# Designing an antibody Fv against a HicA family toxin

The starting design is an antibody Fv that sits across the helices and neighbouring loops of a bacterial addiction module toxin of the HicA family. All the complexes here are computer models, and the binding outcomes are predicted from them rather than measured.

Target: MTRLRLVTYRELRKVAESCGFEWKRRQGSHNSFKNPEGRIIVIPDHGAQVIVRPLLRKILRDMGISVDEYHKILEKL

Starting design: VH: EVQLVQSGAEVKKPGESLKISCKGSGYNIDNGRMGWVRQMPGKGLEWMGDIMFIDSFITYSEKFKVQVTISADKSISTAYLQWSSLKASDTAMYYCARFPRFYLTDDPNDREYWGQGTLVTVSS VL: DIVMTQTPLSLSVTPGQPASISCRSSQSVDKYILFNGLHWYLQKPGQSPQLLIYKISNRASGVPDRFSGSGSGTDFTLKISRVEAEDVGVYYCSQALPGLRTFGQGTKVEIK

This is the structural model for those sequences.
């Protein structure tokens, strides 16, 4: 059983962009992205701090990707 | 073993409703999309749309978005394609296909699978 | 929508000879890092379509190495180095970008 790998804003942004998400706007620390399917995600940028597990799970669900897909994408980046 | 099993052939009259099904097994249904592909007699393949089981996110082809309804019941790993009022021009073979979202690896959860097809015949 | 145009639409090949099928898209289909969204399918007579090549050049599991795919941008090619009797059927190219999937018209390959 593999634990959800935690990442920073920069790392998760790379995952999102690999999935076709494009940055749209920033409001405070919150960065909004949209993909061609019309999905919208918001990723907070707190620099070197990893995104906490409950929020990371929410963002992955909003991307429409499973934890299995997420880990495989991370291995390819 | 991964299987996509579709409901049986249908013979219908114009104006009748219809809901056909595709049940998937043997893979992680939260990965990828379950799509519907039409093949009219003697014609090529047309993607109609797909649904993601993970959150029921549906995408339609522009051609089909007002003609059919795509839905799913995750508890029984089943996707559906539905018409409210069939036309003779709906006569076709309908395939379901599970498309991996990204084709990331060669393992079974990243592979593409197709159902056997459901022949729908609509005639007076 | 993206239009996928295949040439030729029909191909009659002597057994053992090479075959080549071209697919052109109306827009670039290799612009997203993980998608490289050009695939090739074979539909043998009376069967469901089967994936042959995914992401331009990757052979699906069980597909013989006589099948190869290449191309970029809007122009793509499927090659069969030596056509065998089991290769008859209709070949489709397909693009799969986020939110959109389209098939070419098909190329019927038969043995003469």
């Amino acid at each position: 059983m593999t634990r959800l790998r935690l990442v920073t804003y920069r790392e998760l942004r790379k995952v999102a962009e690999s999935c076709g998400f494009e940055w749209k706007r920033r409001q405070g620390s919150h960065n909004s992205f949209k993909n061609p399917e019309g999905r919208i995600i918001v990723i907070p940028d707190h620099g070197a701090q990893v995104i906490v597990r409950p929020l990371l799970r929410k963002i992955l669900r909003d991307m429409g990707i499973s934890v299995d897909e997420y880990h495989k994408i991370l291995e390819k980046l | 073993e991964v299987q996509l099993v579709q409901s049986g052939a249908e013979v219908k009259k114009p104006g009748e409703s219809l809901k056909i099904s595709c049940k998937g097994s043997g893979y992680n249904i939260d990965n990828g999309r379950m799509g519907w592909v039409r093949q009219m007699p003697g014609k090529g393949l047309e993607w109609m749309g797909d649904i993601m089981f993970i959150d029921s996110f549906i995408t339609y082809s522009e051609k089909f978005k007002v003609q059919v309804t795509i839905s799913a019941d995750k508890s029984i790993s089943t996707a559906y394609l539905q018409w409210s009022s069939l036309k003779a021009s709906d006569t076709a073979m309908y395939y379901c296909a599970r498309f991996p979202r990204f084709y990331l690896t060669d393992d079974p959860n990243d592979r593409e699978y197709w159902g056997q097809g459901t022949l729908v015949t609509v005639s007076s | 929508d993206i239009v996928m145009t295949q040439t030729p639409l029909s191909l009659s090949v002597t057994p053992g000879q090479p075959a080549s099928i071209s697919c052109r898209s109306s827009q670039s289909v290799d612009k997203y890092i993980l998608f490289n969204g050009l695939h090739w399918y074979l539909q043998k007579p009376g069967q469901s379509p089967q994936l042959l090549i995914y992401k331009i050049s990757n052979r699906a599991s069980g597909v013989p190495d006589r099948f190869s795919g290449s191309g970029s941008g809007t122009d793509f090619t499927l090659k069969i180095s030596r056509v065998e009797a089991e290769d008859v059927g209709v070949y489709y190219c397909s693009q799969a970008l986020p939110g959109l999937r389209t098939f070419g018209q098909g190329t019927k390959v038969e043995i003469k």

Numbering runs sequentially along each chain. Antibody residues are marked VH or VL, and unmarked residues belong to the target.

VH Phe102 and VH Leu104 lie against a patch around Ile73, while the first VL loop covers Ser18, Cys19 and Gly20. Salt bridges join VH Arg33 and VH Arg101 to Glu37, VH Asp55 to Arg39, and VH Asp107 and VH Asp110 to Lys72. This design is the first baseline, the best so far, against which a candidate is judged.

1. VH Ile58, in the second VH loop, has no lasting contact with the target, so what does I58T do? It is predicted to leave binding about the same, and the baseline stays. Threonine makes no steady contact either, which probably explains why the added polarity matters so little.

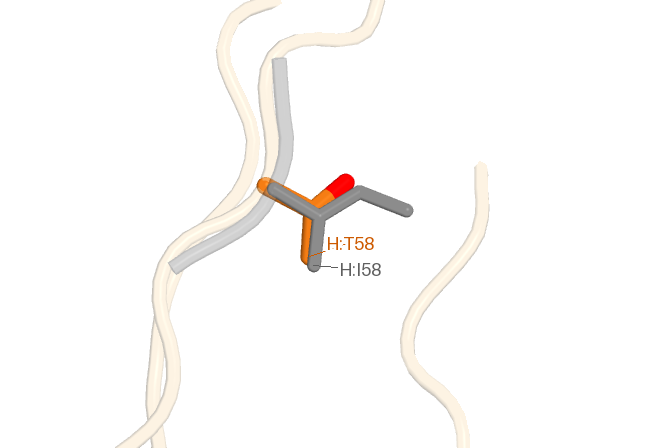
VH I58T, with the old side chain gray and the new one orange; target residues, blue in the close-ups, are too distant to appear here. The close-ups each come from a single predicted structure, whose polar contacts are dashed; the description keeps to bonds found in a majority of the models.

2. The backbone of VH Gly32 hydrogen-bonds to Glu69, and VH Phe57 rests against Glu37 and Arg39. What happens with G32N and F57L together? The pair is predicted to weaken binding and is set aside. Asparagine loses the Glu69 bond, and leucine reaches only Arg39. VH Asn31 also loses its bond to Asp68, and VH Ile54 its packing on Gly64 and Ser66. Both loops may have shifted, though either substitution could be responsible.

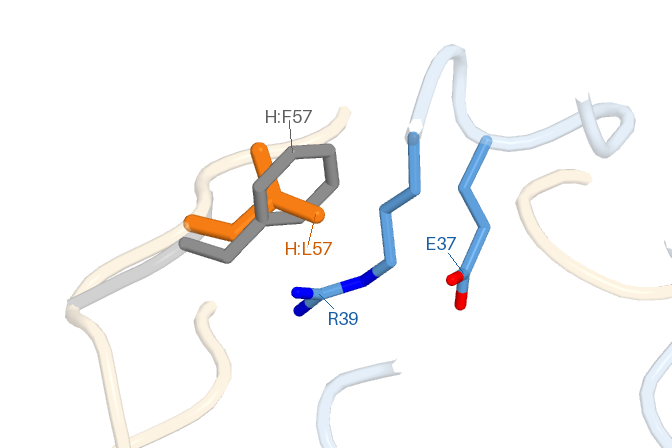
VH F57L beside target Glu37 and Arg39.

3. VH Asn31 hydrogen-bonds to Ser66 and Asp68 and touches Glu69. How does N31D, similar in shape but charged, compare? Predicted binding weakens, so the asparagine stays. Aspartate keeps the Ser66 bond but loses the one to Asp68, and the bridge from VH Asp107 to Lys72 goes too. The likely cause is repulsion between the new carboxylate and the acidic pair Asp68 and Glu69.

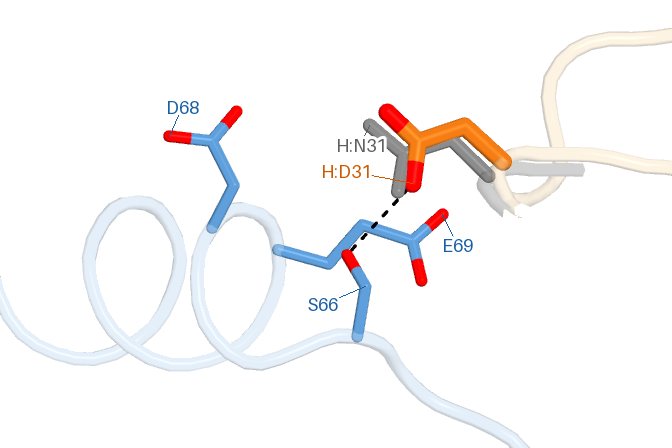
VH N31D with target Ser66, Asp68 and Glu69.

4. VH Arg101 bridges to Glu37 and bonds to the backbone of Met63 and Gly64, while lying near the positive Arg39. VL Phe35 leans on Cys19. What follows from VH R101E with VL F35M? This candidate is predicted to strengthen binding and becomes the baseline. Glutamate gives up the arginine's bonds and sits near the similarly negative Glu37, methionine still covers Cys19, and VL Gly99 gains a backbone hydrogen bond to Glu37. That bond and relief from repulsion by Arg39 may help, but the contacts do not fully explain the gain, and neither substitution can be credited alone.

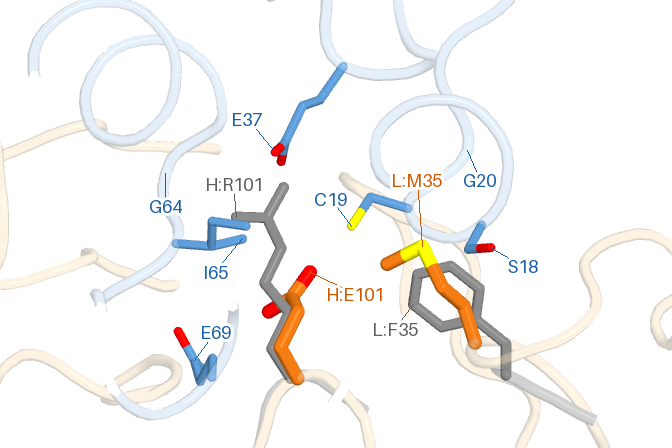
VH R101E and VL F35M among target residues including Cys19, Glu37, Gly64 and Glu69.

5. VH Met52 now only grazes Arg39 and Gly64. What comes of placing a ring there with M52Y? It is predicted to weaken binding greatly and is dropped. Tyrosine does rest against Arg39, but VL Gly99 loses its bond to Glu37 and VH Phe102 its contact with Glu69. A rigid ring may need more room than flexible methionine, disturbing the fit elsewhere.

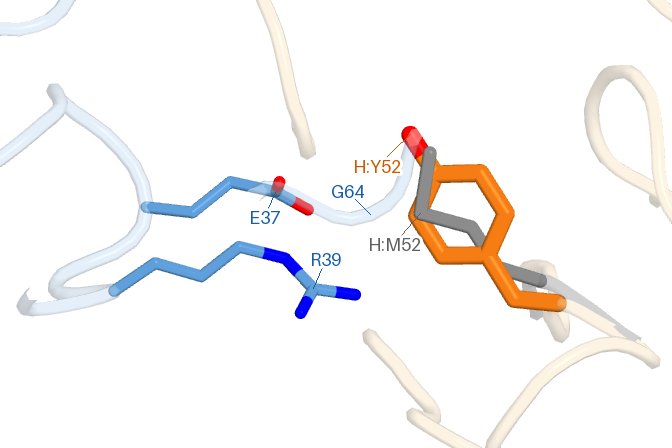
VH M52Y near target Glu37, Arg39 and Gly64.

6. VH Thr105 lies against Lys72. Does it matter if T105V exchanges its hydroxyl for a methyl group? Predicted binding is essentially unchanged, and the baseline keeps threonine. Valine makes the same contact, suggesting that shape counts for more here than the hydroxyl.

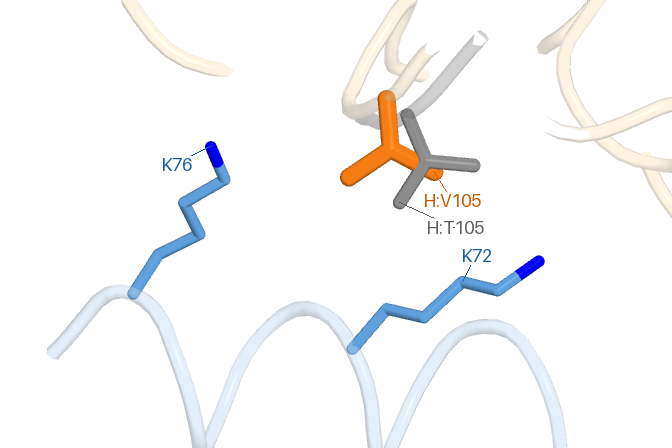
VH T105V with target Lys72 and Lys76.

7. VH Asp30 makes only glancing contact with Ser66 and Glu69. What should we expect from D30S? The substitution is predicted to weaken binding and is not kept. Serine just brushes Ser66, and VH Asp110 stops packing against Lys72. These small changes offer no clear explanation.

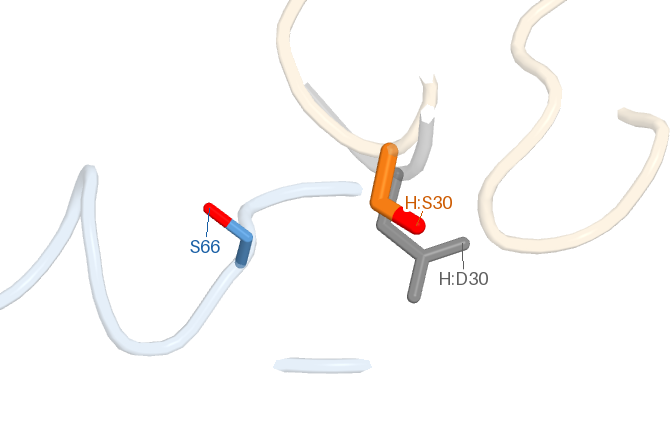
VH D30S beside target Ser66.

8. VH Leu104 nestles among Lys72, Ile73 and Lys76, with a backbone hydrogen bond to Lys76, while VL Leu34 touches Ser18 and Ile73. What if one grows and the other shrinks, through VH L104W and VL L34A? Together they are predicted to weaken binding, so both leucines remain. Tryptophan meets the same residues without the hydrogen bond, alanine leaves Ile73 and hardly reaches Ser18, and VH Thr105 and VH Asp110 lose their packing on Lys72. Extra bulk on one side of Ile73 apparently cannot make up for a gap on the other, though the two effects are not separated.

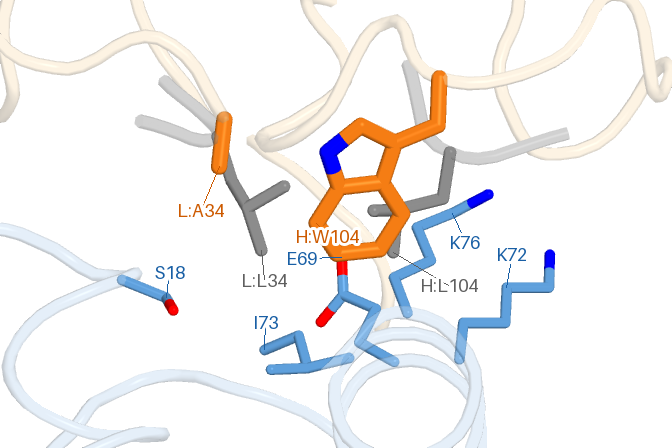
VH L104W and VL L34A with target Ser18, Glu69, Lys72, Ile73 and Lys76.

9. VH Gly32 bonds through its backbone to Glu69, and VH Asp110 bridges to Lys72 while sitting near the negative Asp68. How do G32A and D110I fare together? They are predicted to weaken binding sharply and are discarded. The model finds no reliable placement for this antibody, so its contacts cannot be read. Crowding at the glycine position, loss of the salt bridge, or both could be the cause.

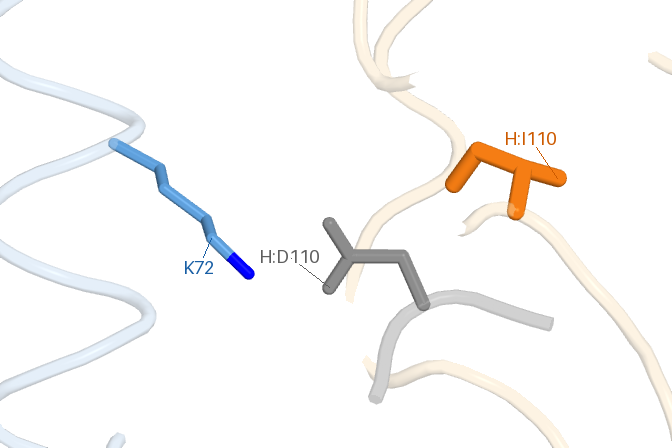
VH D110I near target Lys72, with the candidate overlaid on the baseline's pose.

10. VH Arg33 forms a salt bridge with Glu37. What does the small, neutral side chain of R33S do? It is predicted to weaken binding severely, and arginine stays. The complex no longer settles into a trustworthy arrangement. Since this substitution comes alone, the arginine looks like an anchor, perhaps also offsetting the negative charge of VH Glu101 near Glu37.

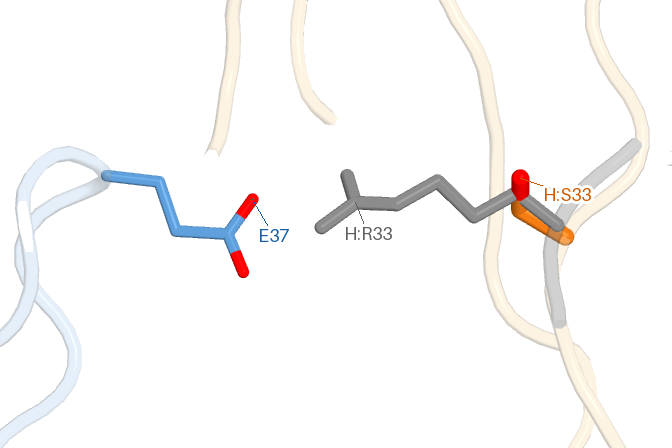
VH R33S near target Glu37, superimposed on the baseline's pose.

11. VL Tyr32 lies over Gly20. How does Y32N compare? Binding is predicted to weaken, and the baseline holds. Asparagine makes no lasting contact. Glycine leaves the target's backbone exposed, and a broad ring probably covers that surface where a short amide cannot reach.

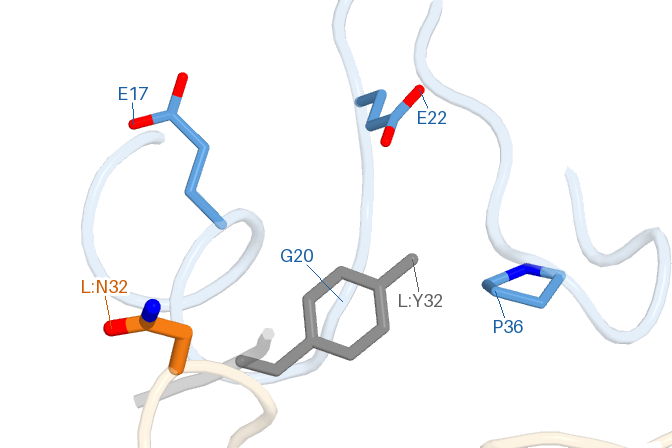
VL Y32N with target Glu17, Gly20, Glu22 and Pro36.

12. VL Met35 rests on Cys19, as the original phenylalanine did. What does M35Y bring? It is predicted to strengthen binding and is carried forward as the new baseline. Tyrosine keeps the packing and adds a hydrogen bond to the backbone of Cys19, while VH Leu104 replaces VH Phe102 against Glu69. The new bond, which neither earlier residue made, is the likeliest source of the gain.

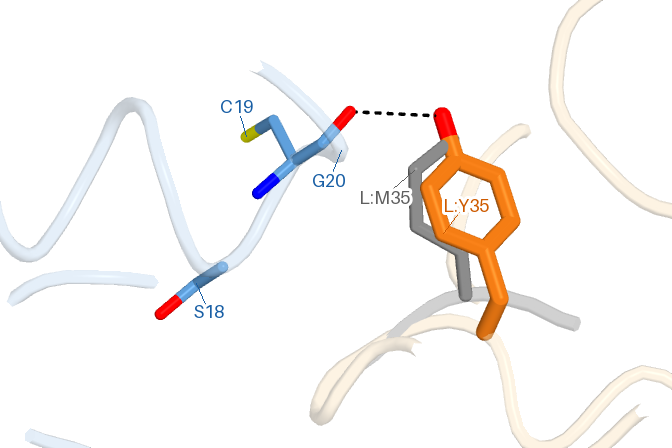
VL M35Y beside target Ser18, Cys19 and Gly20.

13. VH Glu101 holds its negative charge close to Glu37, and the backbone of VL Gly99 bonds to that same residue. What if both become alanine, through VH E101A and VL G99A? The candidate is predicted to weaken binding and is passed over. VH Ala101 merely skims Glu69, VL Ala99 touches Glu37 without the hydrogen bond, and VH Ile54 slips off Gly64. Losing the bond may outweigh removing the repulsion, although the glutamate could also help in a way its contacts do not show.

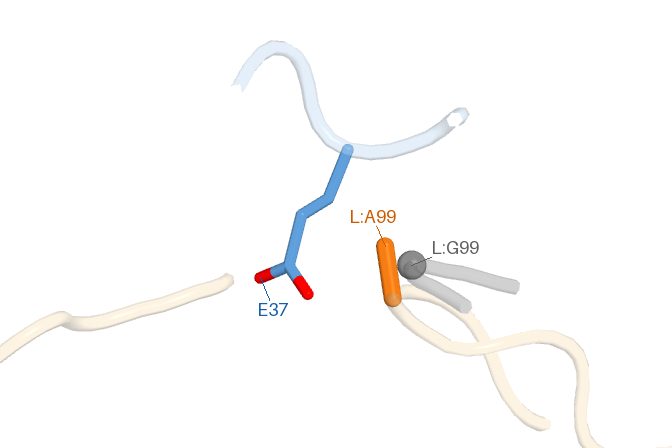
VL G99A beside target Glu37.

14. VH Ile54 fits against Gly64 and Ser66 and has a backbone bond to Arg61. VL Tyr32 now touches Gly20 and Pro36 and hydrogen-bonds to Glu22. Where do VH I54Y and VL Y32L lead? They are predicted to weaken binding greatly, and neither is adopted. The new tyrosine lies against Arg61 and Gly64 without the backbone bond, leucine retains only Gly20, and VH Gly32 loses its bond to Glu69. Losses on both chains plausibly add up.

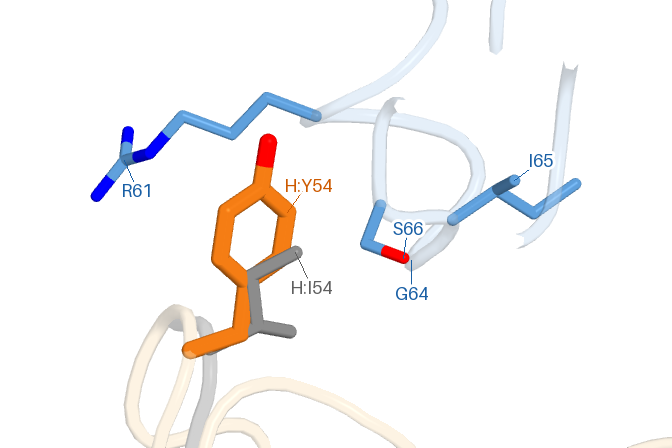
VH I54Y with target Arg61, Gly64, Ile65 and Ser66.

15. What about VH I54F alone, replacing that same isoleucine at Arg61, Gly64 and Ser66? It is predicted to weaken binding, though less than the preceding pair, and isoleucine stays. Phenylalanine sits as tyrosine did, and the same bonds to Arg61 and Glu69 disappear. The repeated pattern suggests that an aromatic ring here pushes the neighbouring backbone out of position.

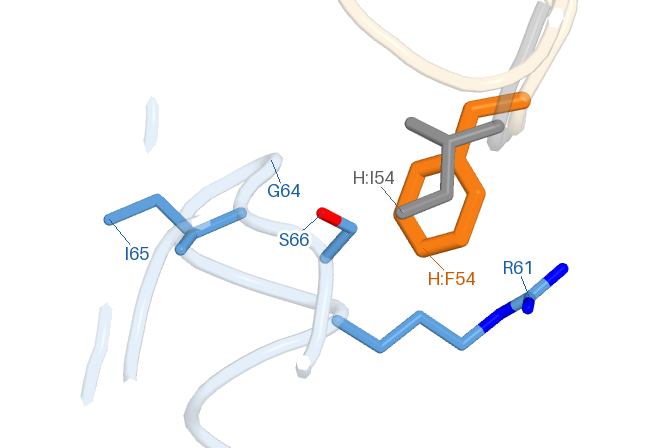
VH I54F with target Arg61, Gly64, Ile65 and Ser66.

16. VH Pro108, in the third VH loop, makes no persistent contact. What is the effect of P108D? Predicted binding stays about level, and the baseline is retained. Aspartate finds no partner either, so its charge is probably too far from the target to matter.

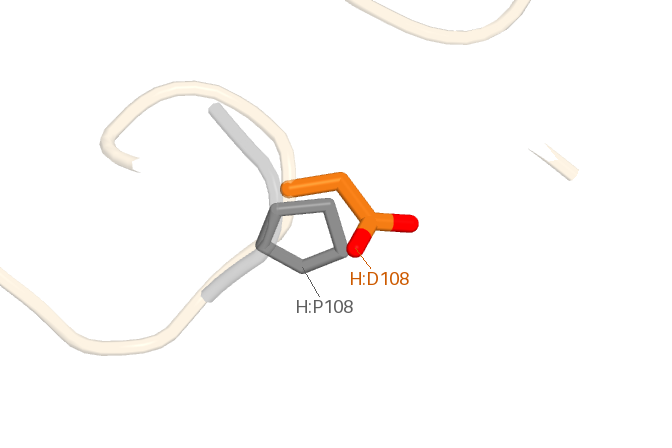
VH P108D, with no target residue near enough to show.

17. VH Asp110 bridges to Lys72 close to Asp68, and VL Tyr35 both touches Cys19 and bonds to its backbone. What do VH D110A and VL Y35L do together? They are predicted to weaken binding by a wide margin and are rejected. Alanine loses touch with the target, while leucine meets Ser18 and Cys19 without a hydrogen bond. VH Leu104 also comes away from Glu69 and Ile73, and VH Thr105 from Lys72. Removing both polar links probably loosens the surrounding packing, in shares we cannot assign.

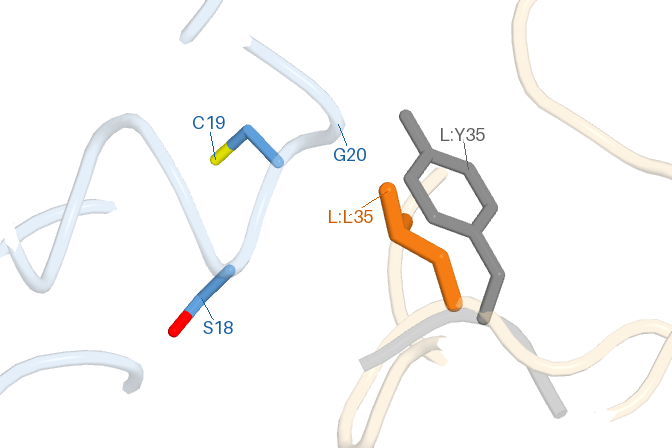
VL Y35L beside target Ser18, Cys19 and Gly20.

18. VH Arg33 pairs with Glu37, and VL Ile33 scarcely reaches Ser18. How does VH R33Y with VL I33E turn out? It is predicted to weaken binding severely, leaving the baseline in place. No dependable arrangement of the complex emerges. The earlier serine result suggests that losing the arginine would be enough, though the added glutamate may contribute.

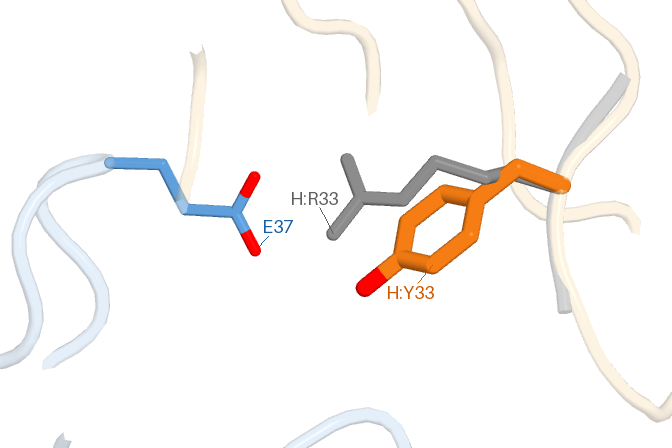
VH R33Y near target Glu37, overlaid on the baseline's pose.

The best design overall is candidate 12. It differs from the start by VH R101E and VL F35Y and is predicted to bind far more strongly, with a confidently modelled interface.

Final design: VH: EVQLVQSGAEVKKPGESLKISCKGSGYNIDNGRMGWVRQMPGKGLEWMGDIMFIDSFITYSEKFKVQVTISADKSISTAYLQWSSLKASDTAMYYCARFPEFYLTDDPNDREYWGQGTLVTVSS VL: DIVMTQTPLSLSVTPGQPASISCRSSQSVDKYILYNGLHWYLQKPGQSPQLLIYKISNRASGVPDRFSGSGSGTDFTLKISRVEAEDVGVYYCSQALPGLRTFGQGTKVEIK

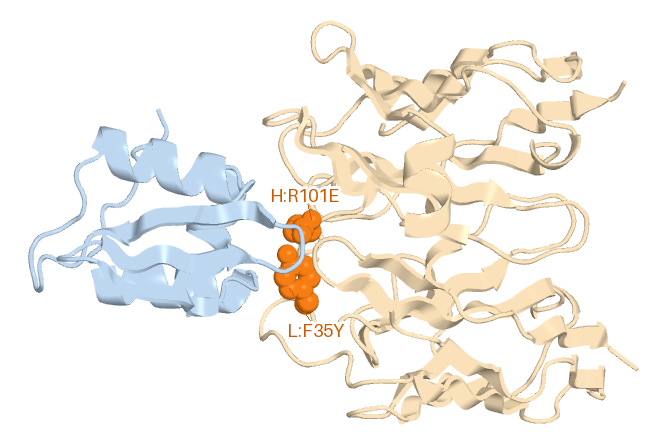
The whole final complex, with the target pale blue, the antibody pale orange and the side chains changed from the start as orange spheres.

What, then, does this target want from a binder? The predictions favor arginine at VH 33 to pair with Glu37, tyrosine at VL 35 to cover Cys19 and bond to its backbone, and tyrosine at VL 32 over Gly20. Around Ile73, the best model keeps hydrophobic VH Phe102, VH Leu104 and VL Leu34, with VH Asp107 and VH Asp110 facing Lys72. Neutral asparagine at VH 31 suits the acidic Asp68 and Glu69, and aspartate is preferred to serine at VH 30 for unclear reasons. Support for those two leucines, VH Gly32, VH Glu101, VH Asp110 and VL Gly99 comes from paired substitutions and is less certain.

The predictions argue against aromatic rings at VH 52 and VH 54, negative charge at VH 31, and giving up backbone hydrogen bonds for extra bulk. VH 58, VH 105 and VH 108 tolerate the substitutions tried, with no predicted gain.